# Reading an antibody interface with a bacterial TfoX domain protein

The starting design is an antibody Fv, a heavy and a light variable domain, modelled against a bacterial TfoX N-terminal domain-containing protein.

Target: MPYDPHLADLMRDALKRRKGISEKKMFGGFCWMLNGNMLCGVEVGRFMFRVGKDLEAEALTRPGAVVIDFNGRRMGGMVWVEADACIETGLKDWISFAAQFAGSLPPK

Starting design: VH: QVQLVESGGGVVQPGRSLRLSCAASGFDFHQYFMHWVRQAPGKGLEWVALIWPGGGNTYYSDSVKGRFTISRDNSKNTLYLQLKSLRPDDTAVYYCVGGELLNASEGLPHWGQGTLVTVSS VL: DIQMTQSPSSLSASIGDRVTITCRASRHISDNLNWYQHKPGRAPKLLIYEASSLRAGVPSRFSGSGSGTDFTFTISSLQPEDFATYYCQQTWDEHVAFGGGTKVDIK

The two are predicted to dock like this:
């Protein structure tokens, strides 16, 4: 299973009051869209947040945040966040941070 | 401008191996879910394998599991399929197929033209 | 694994006819269903994604509907270029599956 169902439940609860959210399961993976644009995702032991290139450096200063490196290619504008660190510092705060970027994109 | 070009197909005897390659251009390859899909003569489309953008998550149809290996080299923009222990019913056109991670709900829009594998004694 | 049952397996139709193809998933897949057109000697072409969303550049005579387990694909007025084989595909789980296909032939 490419994600932890408990982390998915935590994310779902944290997003429940935000307008424009849709939940997508694709290829066994699980992610959430804001107005049709990817906002965040869940894996085993960590969350993915789309923060955009301008906010990436700031995101990486937060506890548990690391770059996404796909086989030697950096995925700019996106970060992994260790689940325990994310929950401790505030999942809703991470969502709001990522929504600054995703909310600025044209709706799909 | 998006291109996926398969190579490595040919005629081989049962029990032998082949390696298929797919050269990708015109897009950020490392951001894509990549698949192999095949079509045997007179048959429908059959999904073969999936690899996630990071390369660590791979999944196979039951018909090829344990015999085929999907892999990717994001530095070379290349997808691979290693076919081992080939059988006559592996005879098919093999398509390289991709869909972007950020638009994964929008299906599989990018297909190569395919490479023919014929397994015959 | 999720099985996709597509029907009919073939049909004959005349230009101008309304053509309807159905696809049933063995489990709930929400709207994670795509439709493809495949002509001999060419790569398959994505027409519809998310059950009902028409891909840019695809003619409006093509449409899709459904959610959950039961899905329908329609060509409202068949054109000469529409004679092809059509496939549904689920992408809900990591074991992707196509339907068996529907060949649309000239009557």

Binder residues carry H: for the heavy chain or L: for the light, and target residues have no prefix. Numbering runs sequentially along each chain and follows no antibody scheme.

The Fv gathers H:F33, H:H35, H:L50, L:T91 and L:V96 around F27, a target loop residue. CDR-H3 lies against the strand residues M26, M38, R50 and M78 and reaches K108 at the C-terminus. CDR-H1, CDR-H2 and the framework residue H:N74 meet the loop from F70 to M75, while the light chain engages K24 and K25.

Structures and outcomes are both computed, so a prediction rather than an experiment settles each verdict. Every round modifies the incumbent, the best design so far.

## Round 1: H:106 and L:93

The replacements are E to H at position H:106 and D to E at position L:93. The pair comes out far behind in the prediction. Originally, H:E106 in CDR-H3 only grazes K108, and L:D93 in CDR-L3 only grazes F27 and G28. The variant cannot be placed with confidence. Removing an acid near a lysine may matter, but the two effects cannot be separated.

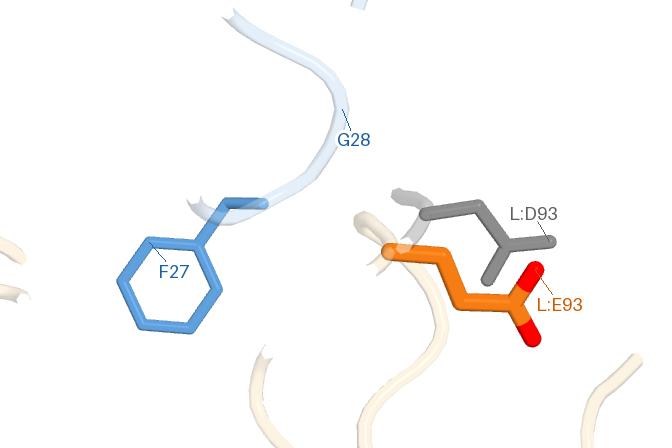
D to E at position L:93 near target F27 and G28, with the old side chain gray, the new one orange and target residues blue. These views use one predicted model apiece and draw its polar contacts as dashes; a bond that most other predictions lack is treated as absent in the text.

## Round 2: H:103

N to K at position H:103 is predicted to weaken binding greatly. The CDR-H3 asparagine hydrogen-bonds to K108, and the lysine variant has no reliable pose. Lysine cannot accept that hydrogen bond, and it probably brings like charges together as well.

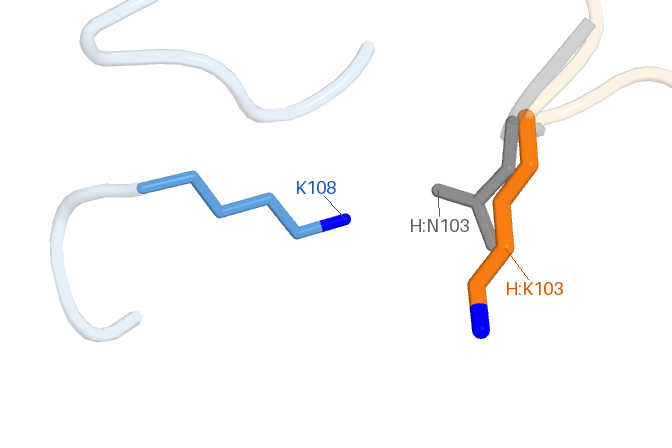
N to K at position H:103, with target K108.

## Round 3: H:99 and L:32

This round combines G to T at position H:99 with N to I at position L:32. It comes out ahead in the prediction, and both replacements enter the incumbent.

In CDR-H3, the glycine has no steady target contact, whereas threonine rests against F27. In CDR-L1, isoleucine gives up asparagine's hydrogen bond to the K25 backbone and only brushes K24 and K25. Elsewhere, H:A104 and H:L108 gain contact with F27, and H:L101 with M38. Fuller burial of the F27 ring is a plausible explanation, though neither replacement can be credited alone.

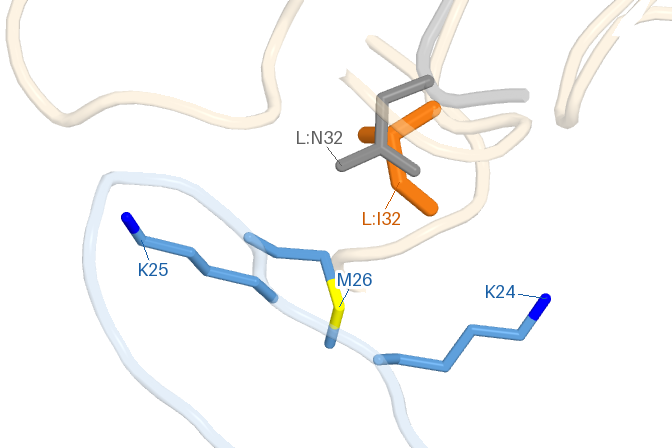
N to I at position L:32, with target K24, K25 and M26.

## Round 4: H:30 and L:94

H to Q at position H:30 accompanies E to F at position L:94. Together they are predicted to weaken binding sharply. In the incumbent, H:H30 of CDR-H1 lies against R73 and hydrogen-bonds to the R74 backbone, while L:E94 of CDR-L3 touches G28. No dependable complex emerges for the variant. Glutamine may not reproduce the histidine's fit, or phenylalanine may crowd the target loop.

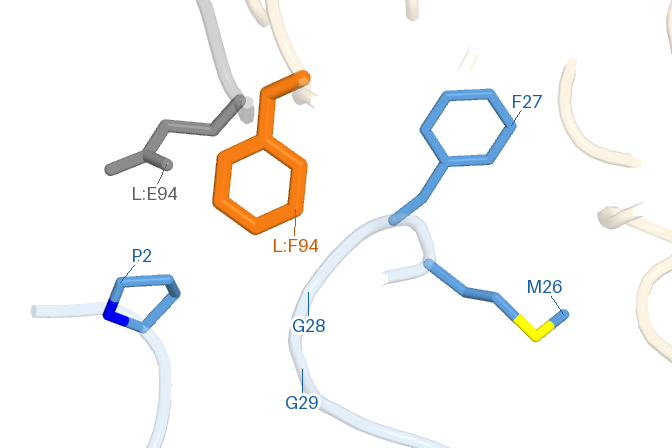
E to F at position L:94, with target P2 and M26 through G29.

## Round 5: H:53

With P to D at position H:53, the design falls far behind in the prediction. The CDR-H2 proline sits against F70, and the variant's placement is uncertain. Proline offers a small nonpolar surface and restrains the backbone. Aspartate does neither, so both packing and loop shape may suffer.

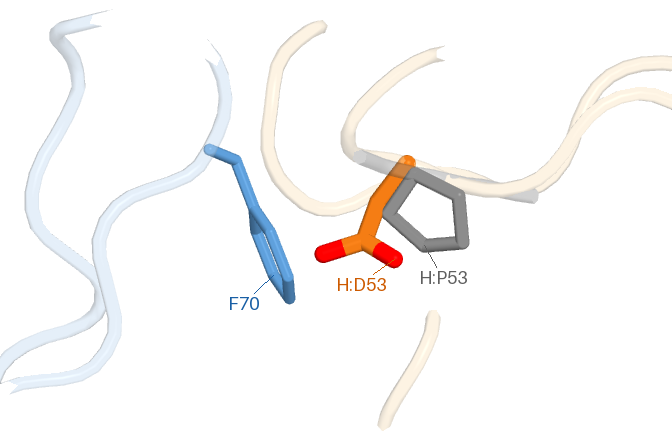
P to D at position H:53 beside target F70, with the variant laid onto the earlier design's pose.

## Round 6: H:31

Q to E at position H:31 is predicted to strengthen binding and is carried forward. This CDR-H1 residue lies against M75 both before and after. Elsewhere, the backbone of framework residue H:S75 gains a hydrogen bond to R73, and H:S105 loses contact with M26. A negative charge may suit a loop carrying R73 and R74, but the glutamate forms no salt bridge, so its contacts alone do not explain the gain.

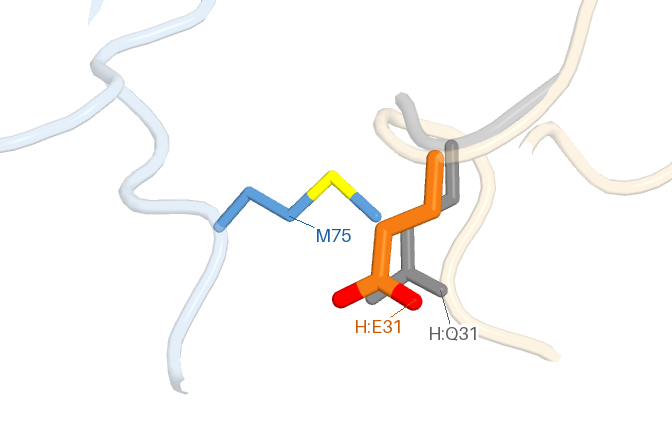
Q to E at position H:31, with target M75.

## Round 7: H:52

W to F at position H:52 comes out ahead in the prediction and gives a new incumbent. The CDR-H2 tryptophan contacts P2 and G29. Phenylalanine keeps P2 but meets F27 in place of G29. The smaller ring appears to fit better among the residues surrounding F27, where it can pair one aromatic surface with another.

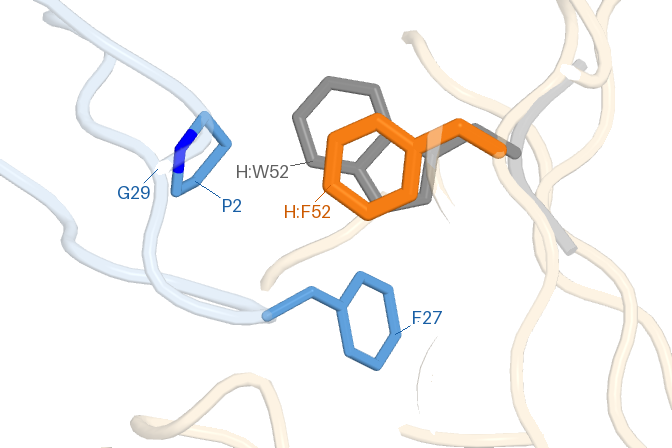
W to F at position H:52, with target P2, F27 and G29.

## Round 8: H:106

E to R at position H:106 is predicted to weaken binding severely. In the current incumbent, this glutamate forms a salt bridge with K108. With arginine, the model finds no convincing arrangement. Reversing the charge probably turns attraction into repulsion. The histidine in round 1 also removes the acid, although it comes with a second replacement.

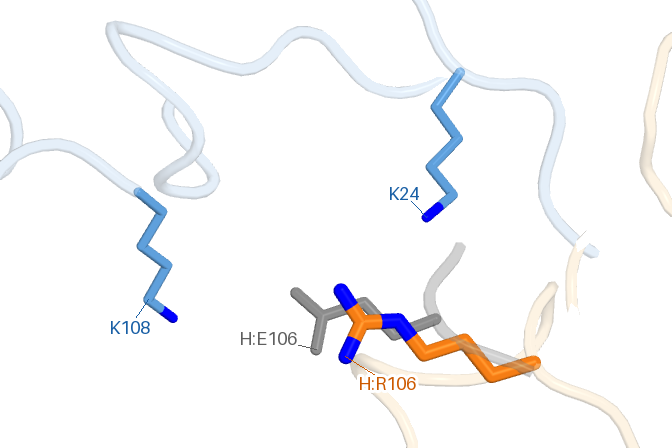
E to R at position H:106, with target K24 and K108.

## Round 9: H:53

P to N at position H:53 lands far behind in the prediction. Proline's contact with F70 again gives way to an unresolved pose. Since neutral asparagine fares poorly just as aspartate does, charge alone is an unlikely cause. The loss of proline's ring fits both results.

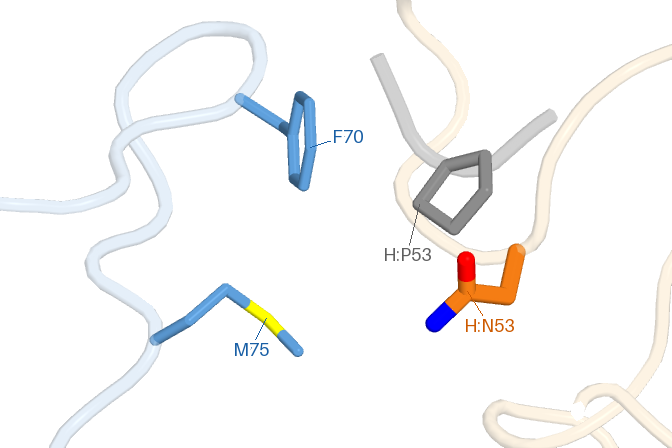
P to N at position H:53, with target F70 and M75.

## Round 10: L:92

W to Y at position L:92 leaves predicted binding about the same, and the incumbent keeps its tryptophan. Both aromatic residues lie against K25 and make a backbone-to-backbone hydrogen bond with G28, and tyrosine adds one with F27. Main-chain bonds need no particular side chain, and either ring can cover lysine's aliphatic stem, which may explain the tolerance at this CDR-L3 site.

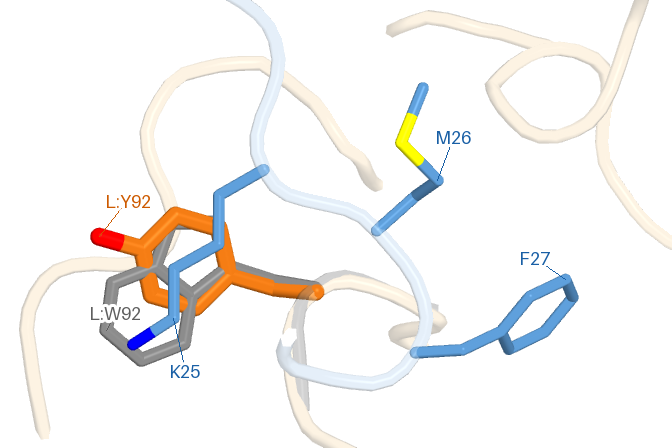
W to Y at position L:92, with target K25, M26 and F27.

## Round 11: H:53

For P to L at position H:53, the prediction is much weaker binding. Leucine keeps the F70 contact and also reaches M75. However, H:G54 loses its backbone hydrogen bond to N71, and H:L101 loses contact with M48 and F70. Nonpolar character is therefore not enough. Proline's compact, rigid shape seems to let the neighbouring residues reach their partners.

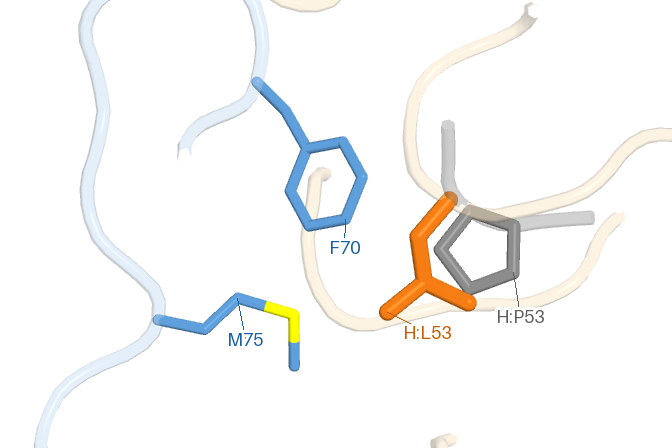
P to L at position H:53, with target F70 and M75.

## Round 12: H:104

A to R at position H:104 puts the design far behind in the prediction. The CDR-H3 alanine nestles against M26 and F27, and the arginine variant yields no trustworthy pose. A long, charged side chain probably cannot fit the nonpolar space that a methyl group occupies.

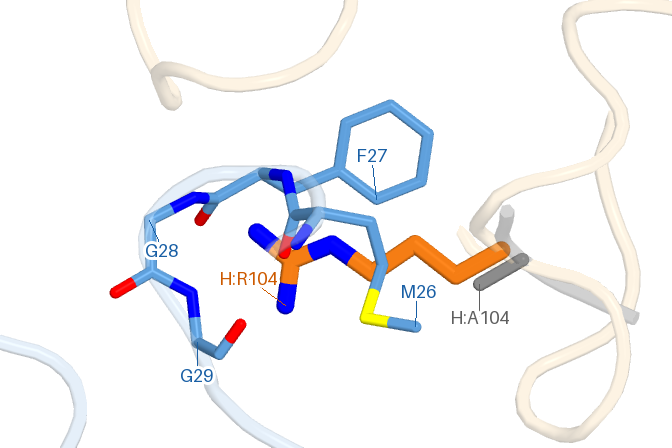
A to R at position H:104 near target M26 through G29, with the variant laid onto the earlier design's pose.

## Round 13: H:103

N to I at position H:103 is predicted to weaken binding by a wide margin. Asparagine hydrogen-bonds to K108, while the isoleucine variant cannot be positioned reliably. Isoleucine is uncharged, so repulsion cannot account for both this result and round 2. What isoleucine and lysine share is the lack of a side-chain acceptor for K108.

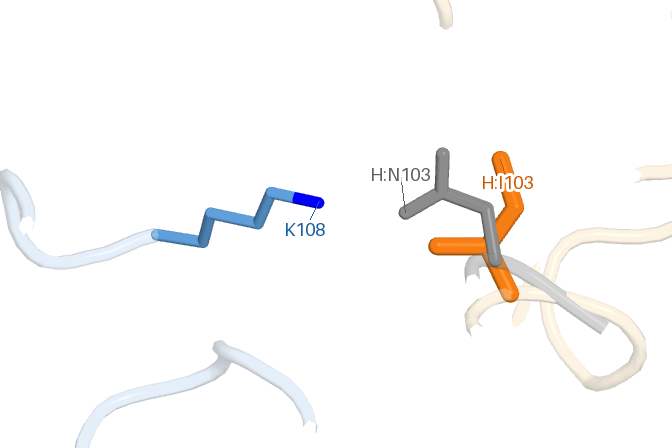
N to I at position H:103 beside target K108, with the variant laid onto the earlier design's pose.

## Round 14: H:102 and L:31

L to H at position H:102 is paired with D to M at position L:31. The combination trails far behind in the prediction. The CDR-H3 leucine covers M38, R50, M75 and M78, but histidine retains only R50. In CDR-L1, the salt bridge from L:D31 to K24 disappears, and methionine finds no lasting partner. H:H30 and H:L101 also lose F70. Both the lost methionine packing and the lost charge pair could contribute.

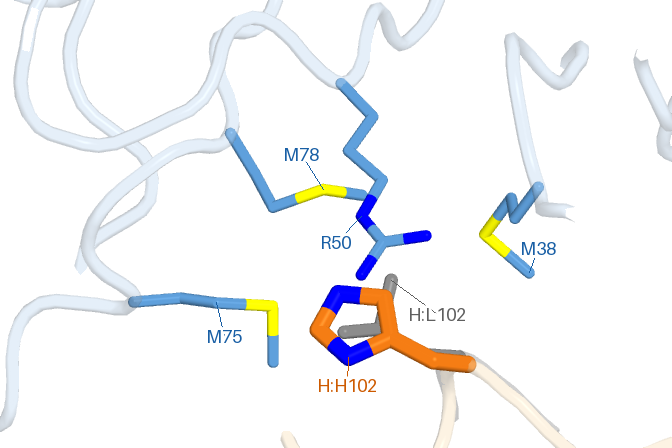
L to H at position H:102, with target M38, R50, M75 and M78.

## Round 15: L:50

E to G at position L:50 is predicted to weaken binding drastically. The CDR-L2 glutamate forms a salt bridge with K24, and without it the complex has no well-supported pose. L:D31 remains available to the same lysine but apparently cannot compensate. Glycine may also loosen the loop.

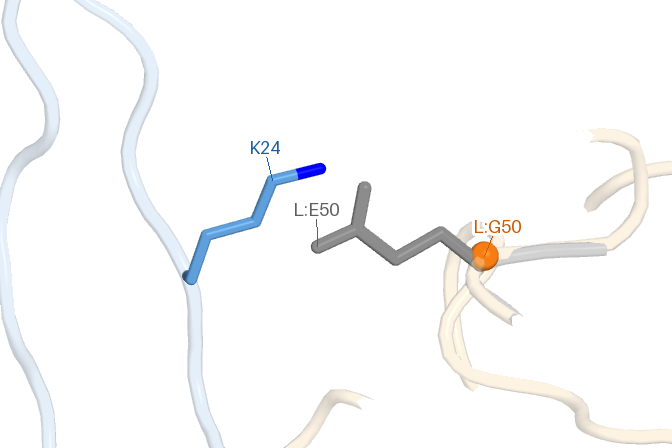
E to G at position L:50 beside target K24, with the variant laid onto the earlier design's pose.

## Round 16: H:53 and H:55

CDR-H2 receives P to H at position H:53 and G to L at position H:55. This design comes out far behind in the prediction. Histidine contacts M75 rather than F70, and leucine takes up F70 where glycine only skims N71. H:H30 loses F70, and the hydrogen bonds from the H:G54 backbone to N71 and from H:N74 to the F70 backbone both disappear. The added bulk seems to shift how the loops meet, consistent with the other H:53 variants, though H:55 may contribute.

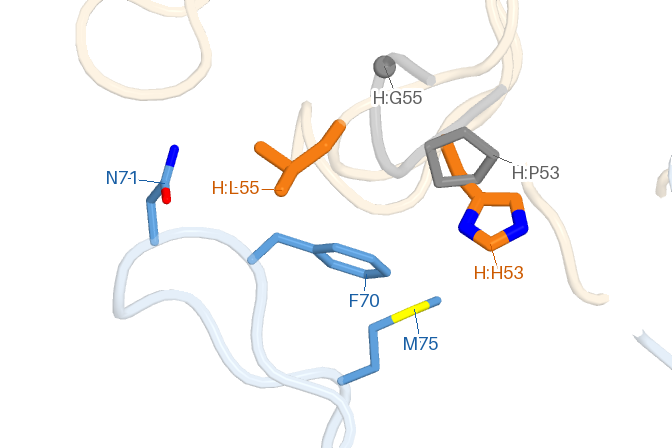
P to H at position H:53 and G to L at position H:55, with target F70, N71 and M75.

## Round 17: H:54 and H:101

G to P at position H:54 comes with L to Q at position H:101. Predicted binding is far weaker. In the incumbent, the H:G54 backbone hydrogen-bonds to N71, and H:L101 sits among M38, M48, F70 and M75. The variant's pose remains undetermined. Proline could distort CDR-H2, and glutamine puts a polar amide into a hydrophobic patch, so either could be responsible.

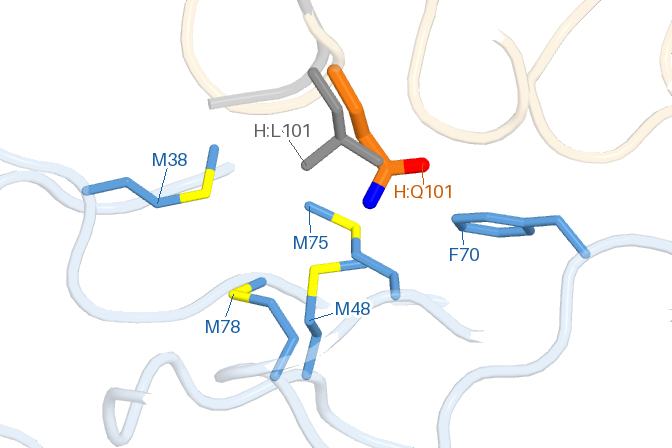
L to Q at position H:101 near target M38, M48, F70, M75 and M78, with the variant laid onto the earlier design's pose.

## What the predictions favor

The best design overall is the incumbent from round 7, carrying H:E31, H:F52, H:T99 and L:I32. It comes out far ahead of the start in the prediction, and its interface is modelled with confidence.

Final design: VH: QVQLVESGGGVVQPGRSLRLSCAASGFDFHEYFMHWVRQAPGKGLEWVALIFPGGGNTYYSDSVKGRFTISRDNSKNTLYLQLKSLRPDDTAVYYCVGTELLNASEGLPHWGQGTLVTVSS VL: DIQMTQSPSSLSASIGDRVTITCRASRHISDILNWYQHKPGRAPKLLIYEASSLRAGVPSRFSGSGSGTDFTFTISSLQPEDFATYYCQQTWDEHVAFGGGTKVDIK

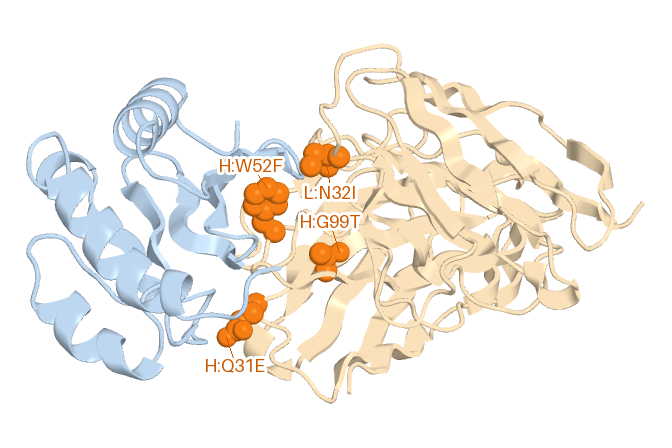
The whole final complex, with the target pale blue, the binder pale orange and side chains that differ from the start as orange spheres.

The predictions favor enclosing F27 in aromatic and aliphatic residues. H:F33, H:H35, H:L50, H:F52, H:A104, H:L108, L:T91 and L:V96 form that enclosure. Phenylalanine is preferred to tryptophan at H:52, alanine is preferred to arginine at H:104, and either tryptophan or tyrosine serves at L:92. The neighbouring methionine-rich patch appears to suit leucines at H:101 and H:102, although both are replaced only in paired rounds.

The target's lysines call for acids and hydrogen-bond acceptors: L:E50 and L:D31 for K24, and H:E106 and H:N103 for K108. Along the loop from F70 to M75, the predictions favor proline at H:53, glutamate at H:31, and intact hydrogen bonds from H:H30, H:G54 and H:N74.

They argue against positive charge facing K108, removing the acid at L:50, bulk at H:104, and trading the H:53 proline for a polar or larger residue, even one that touches more of the target.